# Mutating a helical minibinder against an Entotheonella VOC domain protein

A tryptophan on one of the target's strands marks this binding site, its broad ring meeting side chains from the first and third helices of the starting design. The target is a VOC domain-containing protein from Entotheonella, possibly a single domain of it, and the binder is a 63-residue, three-helix miniprotein.

Target sequence: MTVTVHAYISVTDLERGIAFYGQALGLSLRRRLDDDWAELDGASVPIFLLVRDRDPQSAGWTVHLDFLTDDLEASERRAREAGAELVREFQARVWGRMANMMDPFGNPFDLIEMAPGGYDRIQYPKQSG

Starting binder: SSAEQMEDLAFYIARMATLSGLFSQAEADEFLAIVRASEEPSTERAVELYREFRAEVRRRRAQ

This is the structural model for those sequences.
């Protein structure tokens, strides 16, 4: 069983985040929505920047990881037996199935069983000129 | 279908908004219900509804 990841990094300003990771690591913008989040290409896994400076009640992490699995039920059970907690019922969408988890240290993480094509199956609207 | 594409995009948006703290889980669920009720589905409509609901959430929190 091979496990890979998607990584989500909190930033206080999206343009500055894109510029930093472009200058520091050579990562390039793949897609974004408004000033809210961006997906970066160039690392071995997708890197997402999320703006999180607005609501102190939502604070609690600076980096979030998704762990991609070939068997969601087995991975979730294994995580629970190791001390994780399932936070809500499994979610299913065109890109895959997801279990929201909390590790024994209070860090949220997600397990995702990706469907073929993953997030590339999501259609974004054309941007206006 | 356009309805499926709209809902798939809206779910992805709701997840990203929840991770970023823009929406609580309850707000994400409310947004998705609004999307499912849309009569003229499109991915453009999903983004429009997101922007409108995002503004509504900000208003609620400012009160």
């Amino acid at each position: 069983m091979t496990v890979t990841v998607h990584a989500y990094i909190s930033v206080t300003d999206l343009e500055r985040g894109i510029a930093f990771y472009g200058q520091a690591l050579g990562l390039s913008l793949r897609r974004r929505l408004d000033d809210d989040w961006a997906e970066l290409d160039g690392a071995s896994v997708p890197i997402f920047l999320l703006v999180r400076d607005r609501d102190p009640q939502s604070a609690g992490w600076t980096v979030h990881l998704d762990f991609l699995t070939d068997d969601l039920e087995a991975s979730e059970r294994r995580a629970r037996e190791a001390g994780a907690e399932l936070v809500r019922e499994f979610q299913a969408r065109v890109w895959g199935r997801m279990a929201n988890m909390m590790d024994p240290f209070g860090n949220p993480f997600d397990l995702i069983e990706m469907a073929p094509g993953g997030y590339d199956r999501i259609q974004y609207p054309k941007q206006s000129g | 279908s356009s309805a499926e594409q709209m809902e798939d995009l809206a779910f992805y948006i709701a997840r990203m908004a929840t991770l970023s703290g823009l929406f609580s889980q309850a707000e994400a669920d409310e947004f998705l219900a609004i999307v499912r009720a849309s009569e003229e589905p499109s991915t453009e409509r999903a983004v429009e509804l997101y922007r409108e609901f995002r503004a509504e959430v900000r208003r609620r929190r400012a009160q």

That tryptophan is the target's W37. Binder helix 1 runs past it and reaches the target's Y8, W95 and acidic D66 and D110, while helix 3 lies beside the target's L33, D34 and D36. All structures here are predictions, and each binding outcome comes from scoring their interfaces, with nothing measured. Each mutant is made from the best design so far and compared with it.

## L19I

L19I, in helix 1, is predicted to impair binding. The leucine rests against the target's Y8, L50 and H64, whereas the mutant cannot be placed reliably. Isoleucine is just as hydrophobic but branches closer to the backbone, so shape may matter here. Leucine stays.

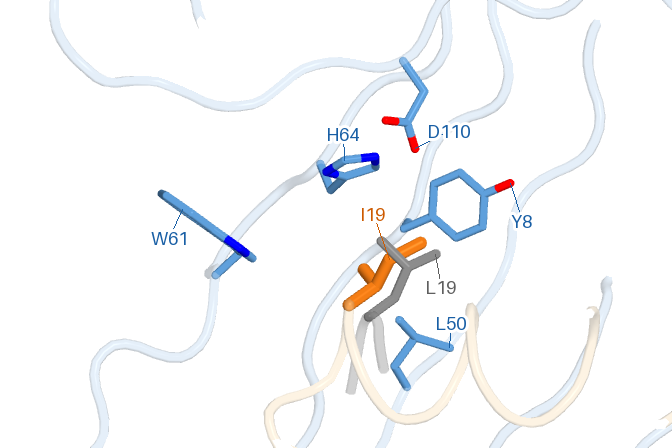
L19I, with the old side chain in gray, the new one in orange, and target residues Y8, L50, W61, H64 and D110 in blue. Each close-up shows one of several predicted models, with close polar atoms joined by dashes; the text follows the consensus of the predictions, so the two can differ.

## Q5N

Shortening this helix 1 amide with Q5N leaves the ranking about the same. Both side chains touch the target's Q123, which suggests that either length serves. Binder L22 loses its contact with the target's D36 at no evident cost. The mutation is not kept.

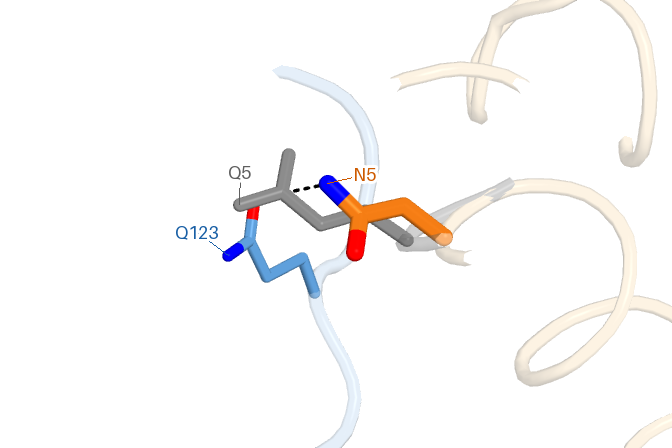
Q5N beside the target's Q123.

## A17G

The helix 1 mutant A17G scores about level with the starting design. Alanine only grazes the target's W37, and glycine has no consistent partner, so there seems little to lose. Binder L22 again parts from the target's D36. Alanine is retained.

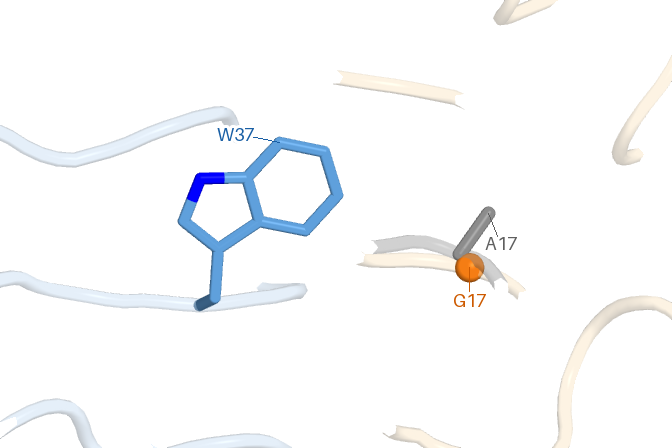
A17G near the target's W37.

## V47F

V47F, in helix 3, ranks worse and is dropped. Valine fits against the target's L33 and P125, but with phenylalanine the binder's placement becomes uncertain. The ring may need more room than these neighbors leave.

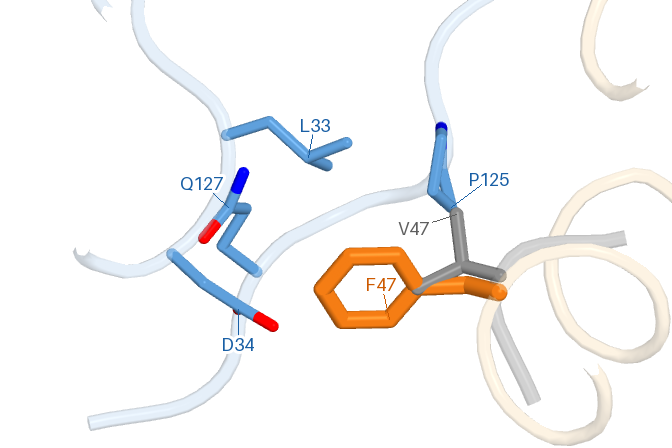
V47F with the target's L33, D34, P125 and Q127.

## S20Y and E44M

Together, S20Y in helix 1 and E44M in helix 3 score far below the starting design. The serine contacts the target's L50 and the glutamate its P125, while the mutant gives no trustworthy complex. Crowding by the much larger tyrosine is plausible, but the methionine could contribute too. Neither is kept.

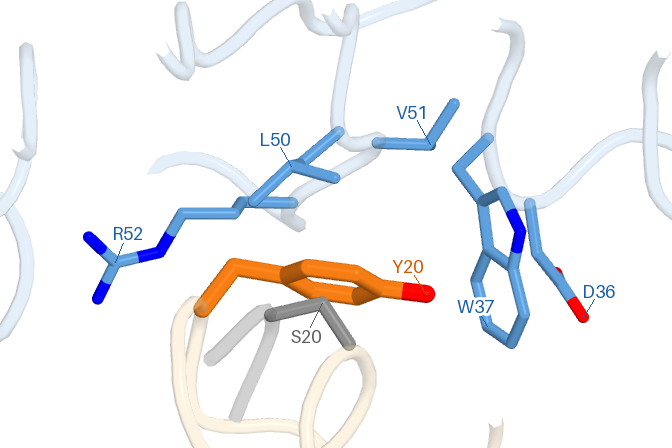
S20Y among the target's D36, W37, L50, V51 and R52.

## M16Q

M16Q is predicted to impair binding. This helix 1 methionine nestles among the target's aromatic Y8, W37 and F48, and no dependable arrangement emerges with glutamine. A polar amide probably sheds water here without finding hydrogen bonds to compensate. Methionine remains.

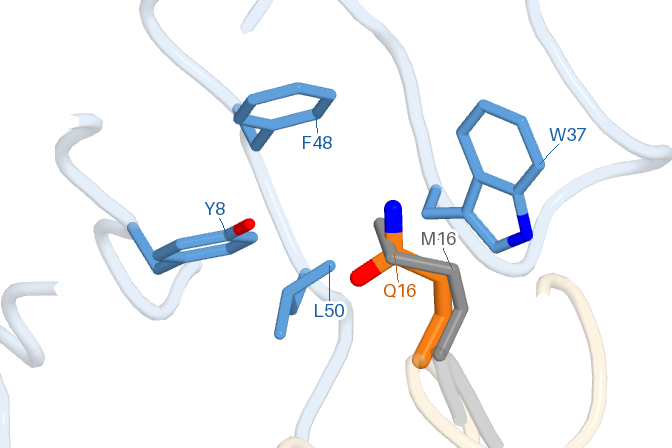
M16Q facing the target's Y8, W37, F48 and L50.

## L22I

L22I, in the loop after helix 1, ranks better and becomes the best design so far. Leucine touches only the target's D36, whereas isoleucine also reaches W37. Moving the branch point appears to bring nonpolar surface against the indole ring without adding bulk.

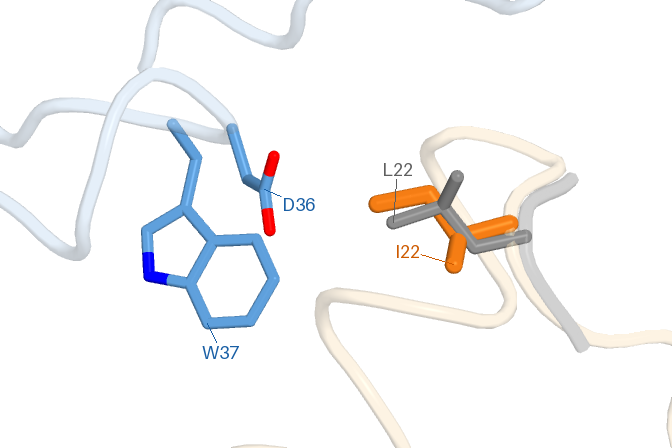
L22I next to the target's D36 and W37.

## I13L and L19W

The helix 1 pair I13L and L19W ranks far worse and is discarded. Beforehand, I13 leans on the target's L33 and W37, and L19 meets its Y8 and H64, with a backbone hydrogen bond to its R52. The mutant has no well-defined position on the target. Tryptophan may be too large, or leucine the wrong shape, and this mutant cannot separate the two.

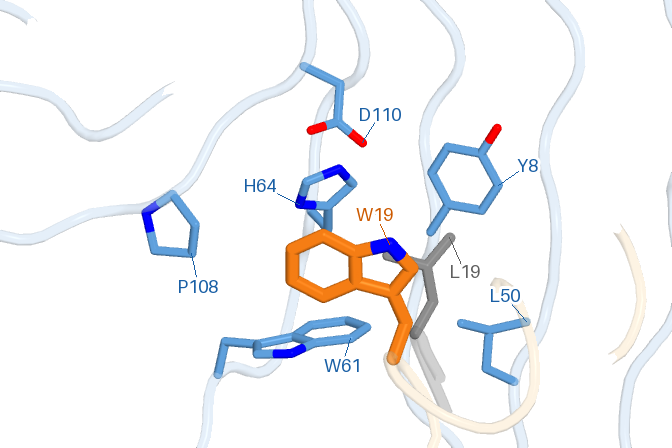
L19W with the target's Y8, L50, W61, H64, P108 and D110.

## E44D

E44D, in helix 3, is predicted to improve binding and is carried forward. Glutamate lies against the target's P125, while the shorter aspartate keeps the charge and only brushes that proline. The contacts do not explain the gain.

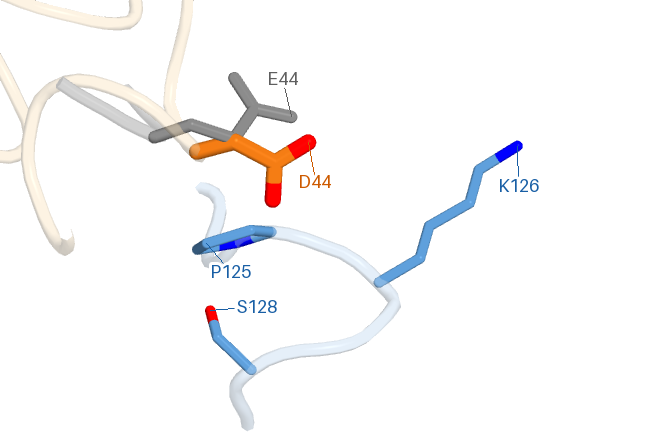
E44D near the target's P125, K126 and S128.

## I13W

I13W scores far below the best design so far. The helix 1 isoleucine fits against the target's L33 and W37, and the tryptophan mutant cannot be modelled in place with confidence. An indole probably overfills this spot, despite being hydrophobic. Isoleucine stays.

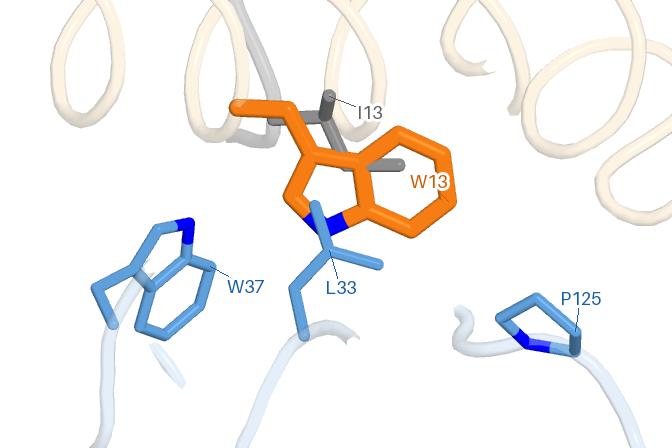
I13W with the target's L33, W37 and P125.

## A17V and Y50F

Combining A17V in helix 1 with Y50F in helix 3 is predicted to impair binding severely. Valine, like alanine, hardly reaches the target's W37. Binder Y50 lies against the target's L33 and W37 and hydrogen-bonds to its D36. Phenylalanine, lacking the hydroxyl, touches L33 and D36 but loses both the bond and the W37 contact.

Binder I22 also leaves W37. New contacts, a hydrogen bond from binder R15 to target Y8 and packing of binder S20 against target L50, do not compensate. The missing hydroxyl is a reasonable suspect, though valine's share is unknown. Both mutations are dropped.

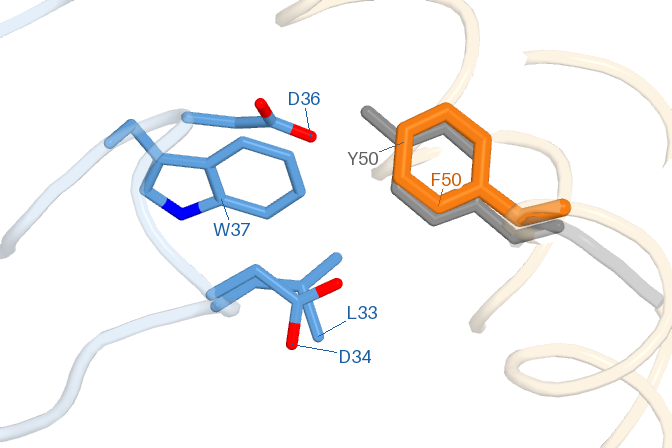
Y50F beside the target's L33, D34, D36 and W37.

## D8N and F11A

With D8N and F11A, both in helix 1, the design ranks better, and both are kept. Asparagine preserves the aspartate's contact with the target's V94. Alanine still touches the target's W95 but gives up the phenylalanine's contact with R93. Removing a charge or relieving crowding could help, but no new contact accounts for the gain, and neither mutation can be credited alone.

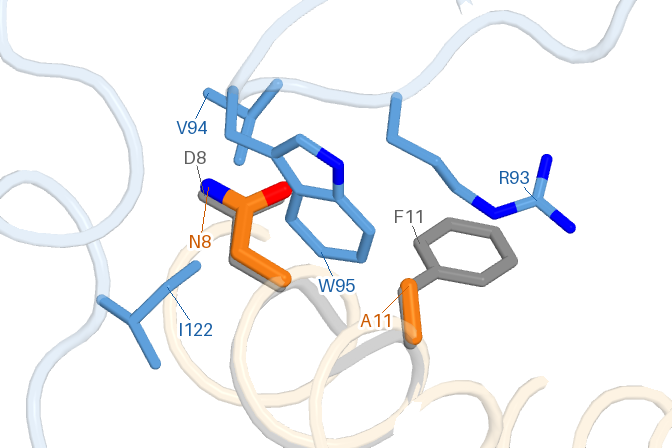
D8N and F11A with the target's R93, V94, W95 and I122.

## Y12E

Y12E ranks far worse and is rejected. The helix 1 tyrosine sits among the target's W95, Y119, I122 and Y124 and hydrogen-bonds to its E39. Glutamate keeps only I122. Nearby, binder A11 loses target W95, and binder R15 and M16 lose target Y119, picking up the target's Y8 and L50 respectively. The likely cost is an emptied aromatic pocket with a negative charge placed near E39.

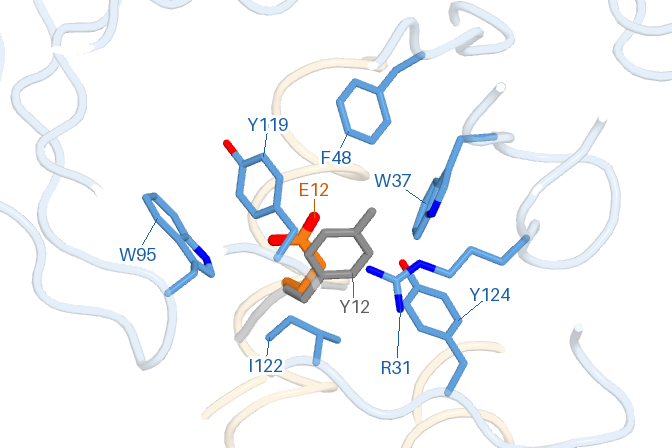
Y12E among target residues including W37, F48, W95, Y119, I122 and Y124.

## Y12R and S20E

Y12R and S20E, both in helix 1, are together predicted to impair binding greatly. They replace the tyrosine in that same pocket and the serine beside the target's L50, leaving the docking unresolved. Each brings a charge to largely nonpolar surroundings, so either could be responsible. Neither is adopted.

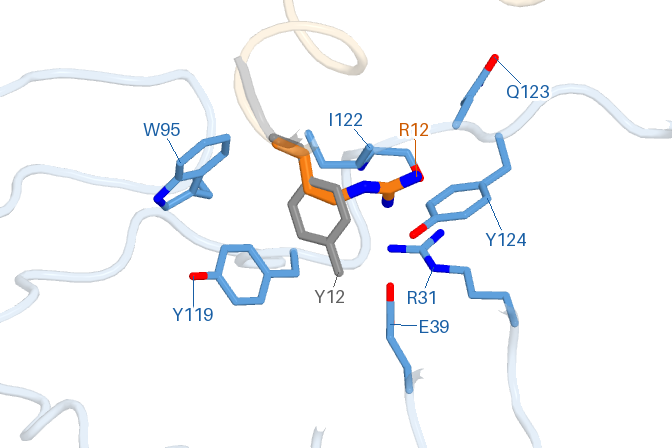
Y12R, with the mutant laid onto the earlier design's pose, near target residues including E39, W95, Y119, I122 and Y124.

## L19Y

L19Y scores below the best design so far. Tyrosine retains the leucine's contacts with the target's Y8, W61 and H64 and the backbone bond to R52, and adds hydrogen bonds to H64, D66 and D110. Binder S20 gains a backbone bond to target D53, while binder M16 loses target Y119.

The added bonds do not yield a better rank, perhaps because burying a hydroxyl and fitting a ring cost more than they return. Leucine stays in this helix 1 position.

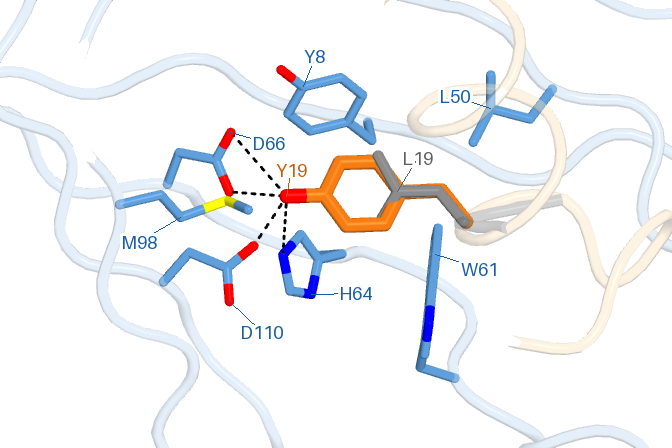
L19Y with target residues including Y8, W61, H64, D66 and D110.

## R54H

In helix 3, R54H ranks worse. Arginine forms salt bridges with the target's D34 and D36, whereas the shorter, mostly neutral histidine scarcely reaches D36. Binder Y12, R15 and L19 also lose contacts with the target's W95, Y119 and W61 respectively. This acidic patch appears to favor a long, positive side chain, and arginine is retained.

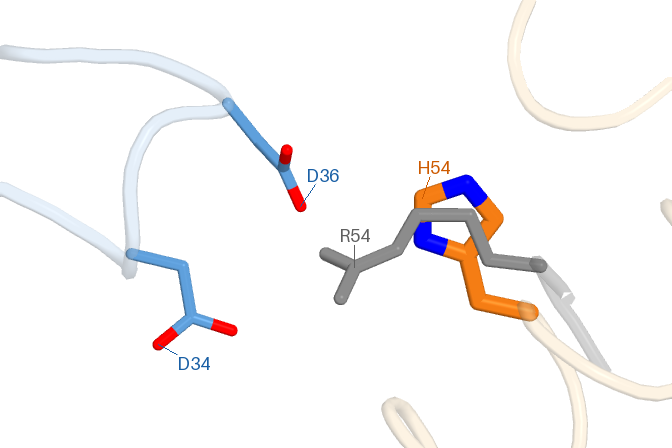
R54H opposite the target's D34 and D36.

## I13F and Y50H

The mutant carrying I13F in helix 1 and Y50H in helix 3 scores far below the best design so far and is set aside. Both original residues press against the target's L33 and W37, and Y50 also bonds to its D36. No reliable bound structure results. Phenylalanine may crowd the shared patch and histidine may cover it poorly, but their effects are not isolated.

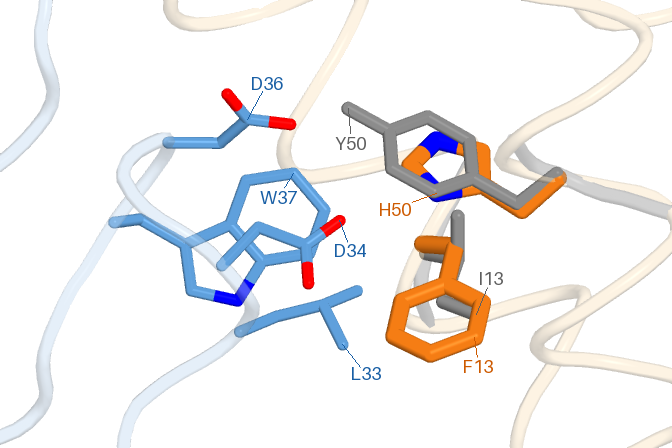
Y50H and I13F, with the mutant laid onto the earlier design's pose, beside the target's L33, D34, D36 and W37.

## Q25W

Q25W, in helix 2, is predicted to improve binding and joins the design. Glutamine touches only the target's R88, while tryptophan spreads across V87, R88 and N100. The broader packing seems to outweigh the loss of binder R15's hydrogen bond to the target's Y119.

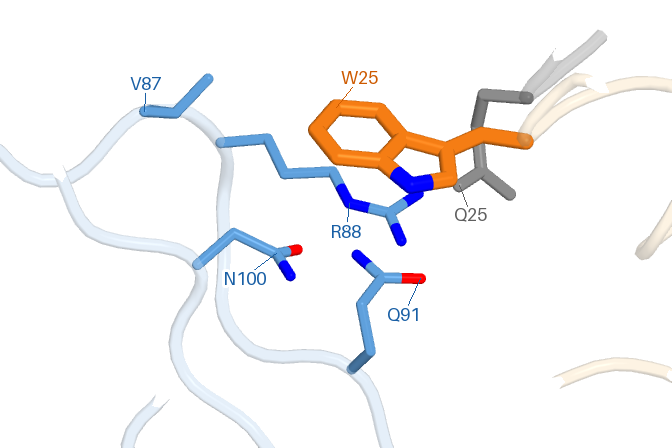
Q25W with the target's V87, R88, Q91 and N100.

## N8Y

N8Y scores above the best design so far and is kept. Where the helix 1 asparagine meets only the target's V94, tyrosine also reaches W95, G118, R121 and I122 and hydrogen-bonds to the G118 backbone. Binder L32 gains a contact with target R93. Spanning these two stretches of the target probably offsets the losses elsewhere: binder Q5's packing against target Q123, and binder Y12's contacts with target E39 and Y124.

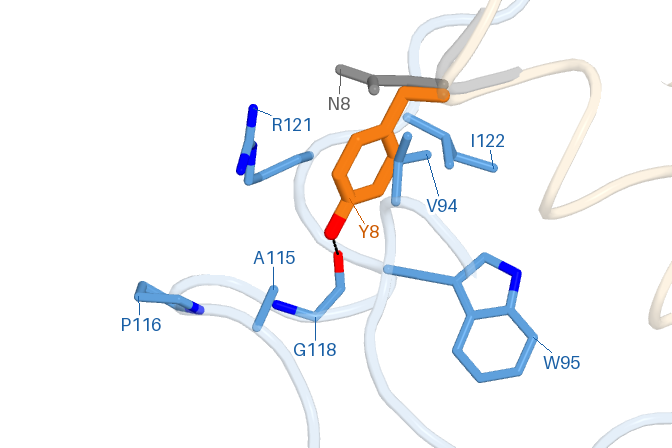
N8Y among target residues including V94, W95, G118, R121 and I122.

## The design with D8Y, F11A, L22I, Q25W and E44D

The N8Y mutant is the best design overall. It ranks far better than the start, and its interface is predicted with confidence.

Final binder: SSAEQMEYLAAYIARMATLSGIFSWAEADEFLAIVRASEEPSTDRAVELYREFRAEVRRRRAQ

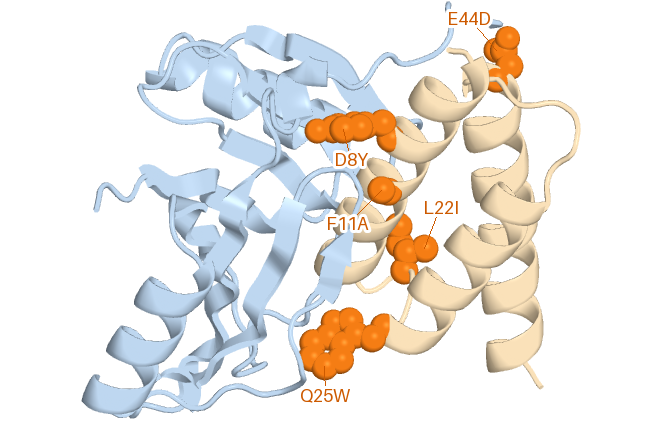
The whole final complex, with the target in pale blue, the binder in pale orange and the side chains that differ from the start as orange spheres.

## What the target wants from a binder

The predictions favor a closely fitted core on binder helix 1: tyrosine at 12 against the target's Y119 and I122, isoleucine at 13 against its L33 and W37, methionine at 16 among its aromatic rings, and leucine at 19 by its Y8 and H64. Binder I22 and Y50 complete the cover of the target's W37, with Y50 also hydrogen-bonding to its D36.

The target's acidic groups are paired with arginines. Binder R54 bridges to the target's D34 and D36 and ranks above histidine. Binder R51 pairs with target D34, and R15 with target D66 and D110, although no mutant tests those two.

Added aromatic bulk is favored outside the core, with tyrosine at binder position 8 and tryptophan at 25, while position 11 can do without its ring. The predictions argue against larger rings at 13, 19 and 47, isoleucine at 19, a charge at 12 and a polar amide at 16. Extra hydrogen bonds alone are no reason to replace a hydrophobic residue that already fits.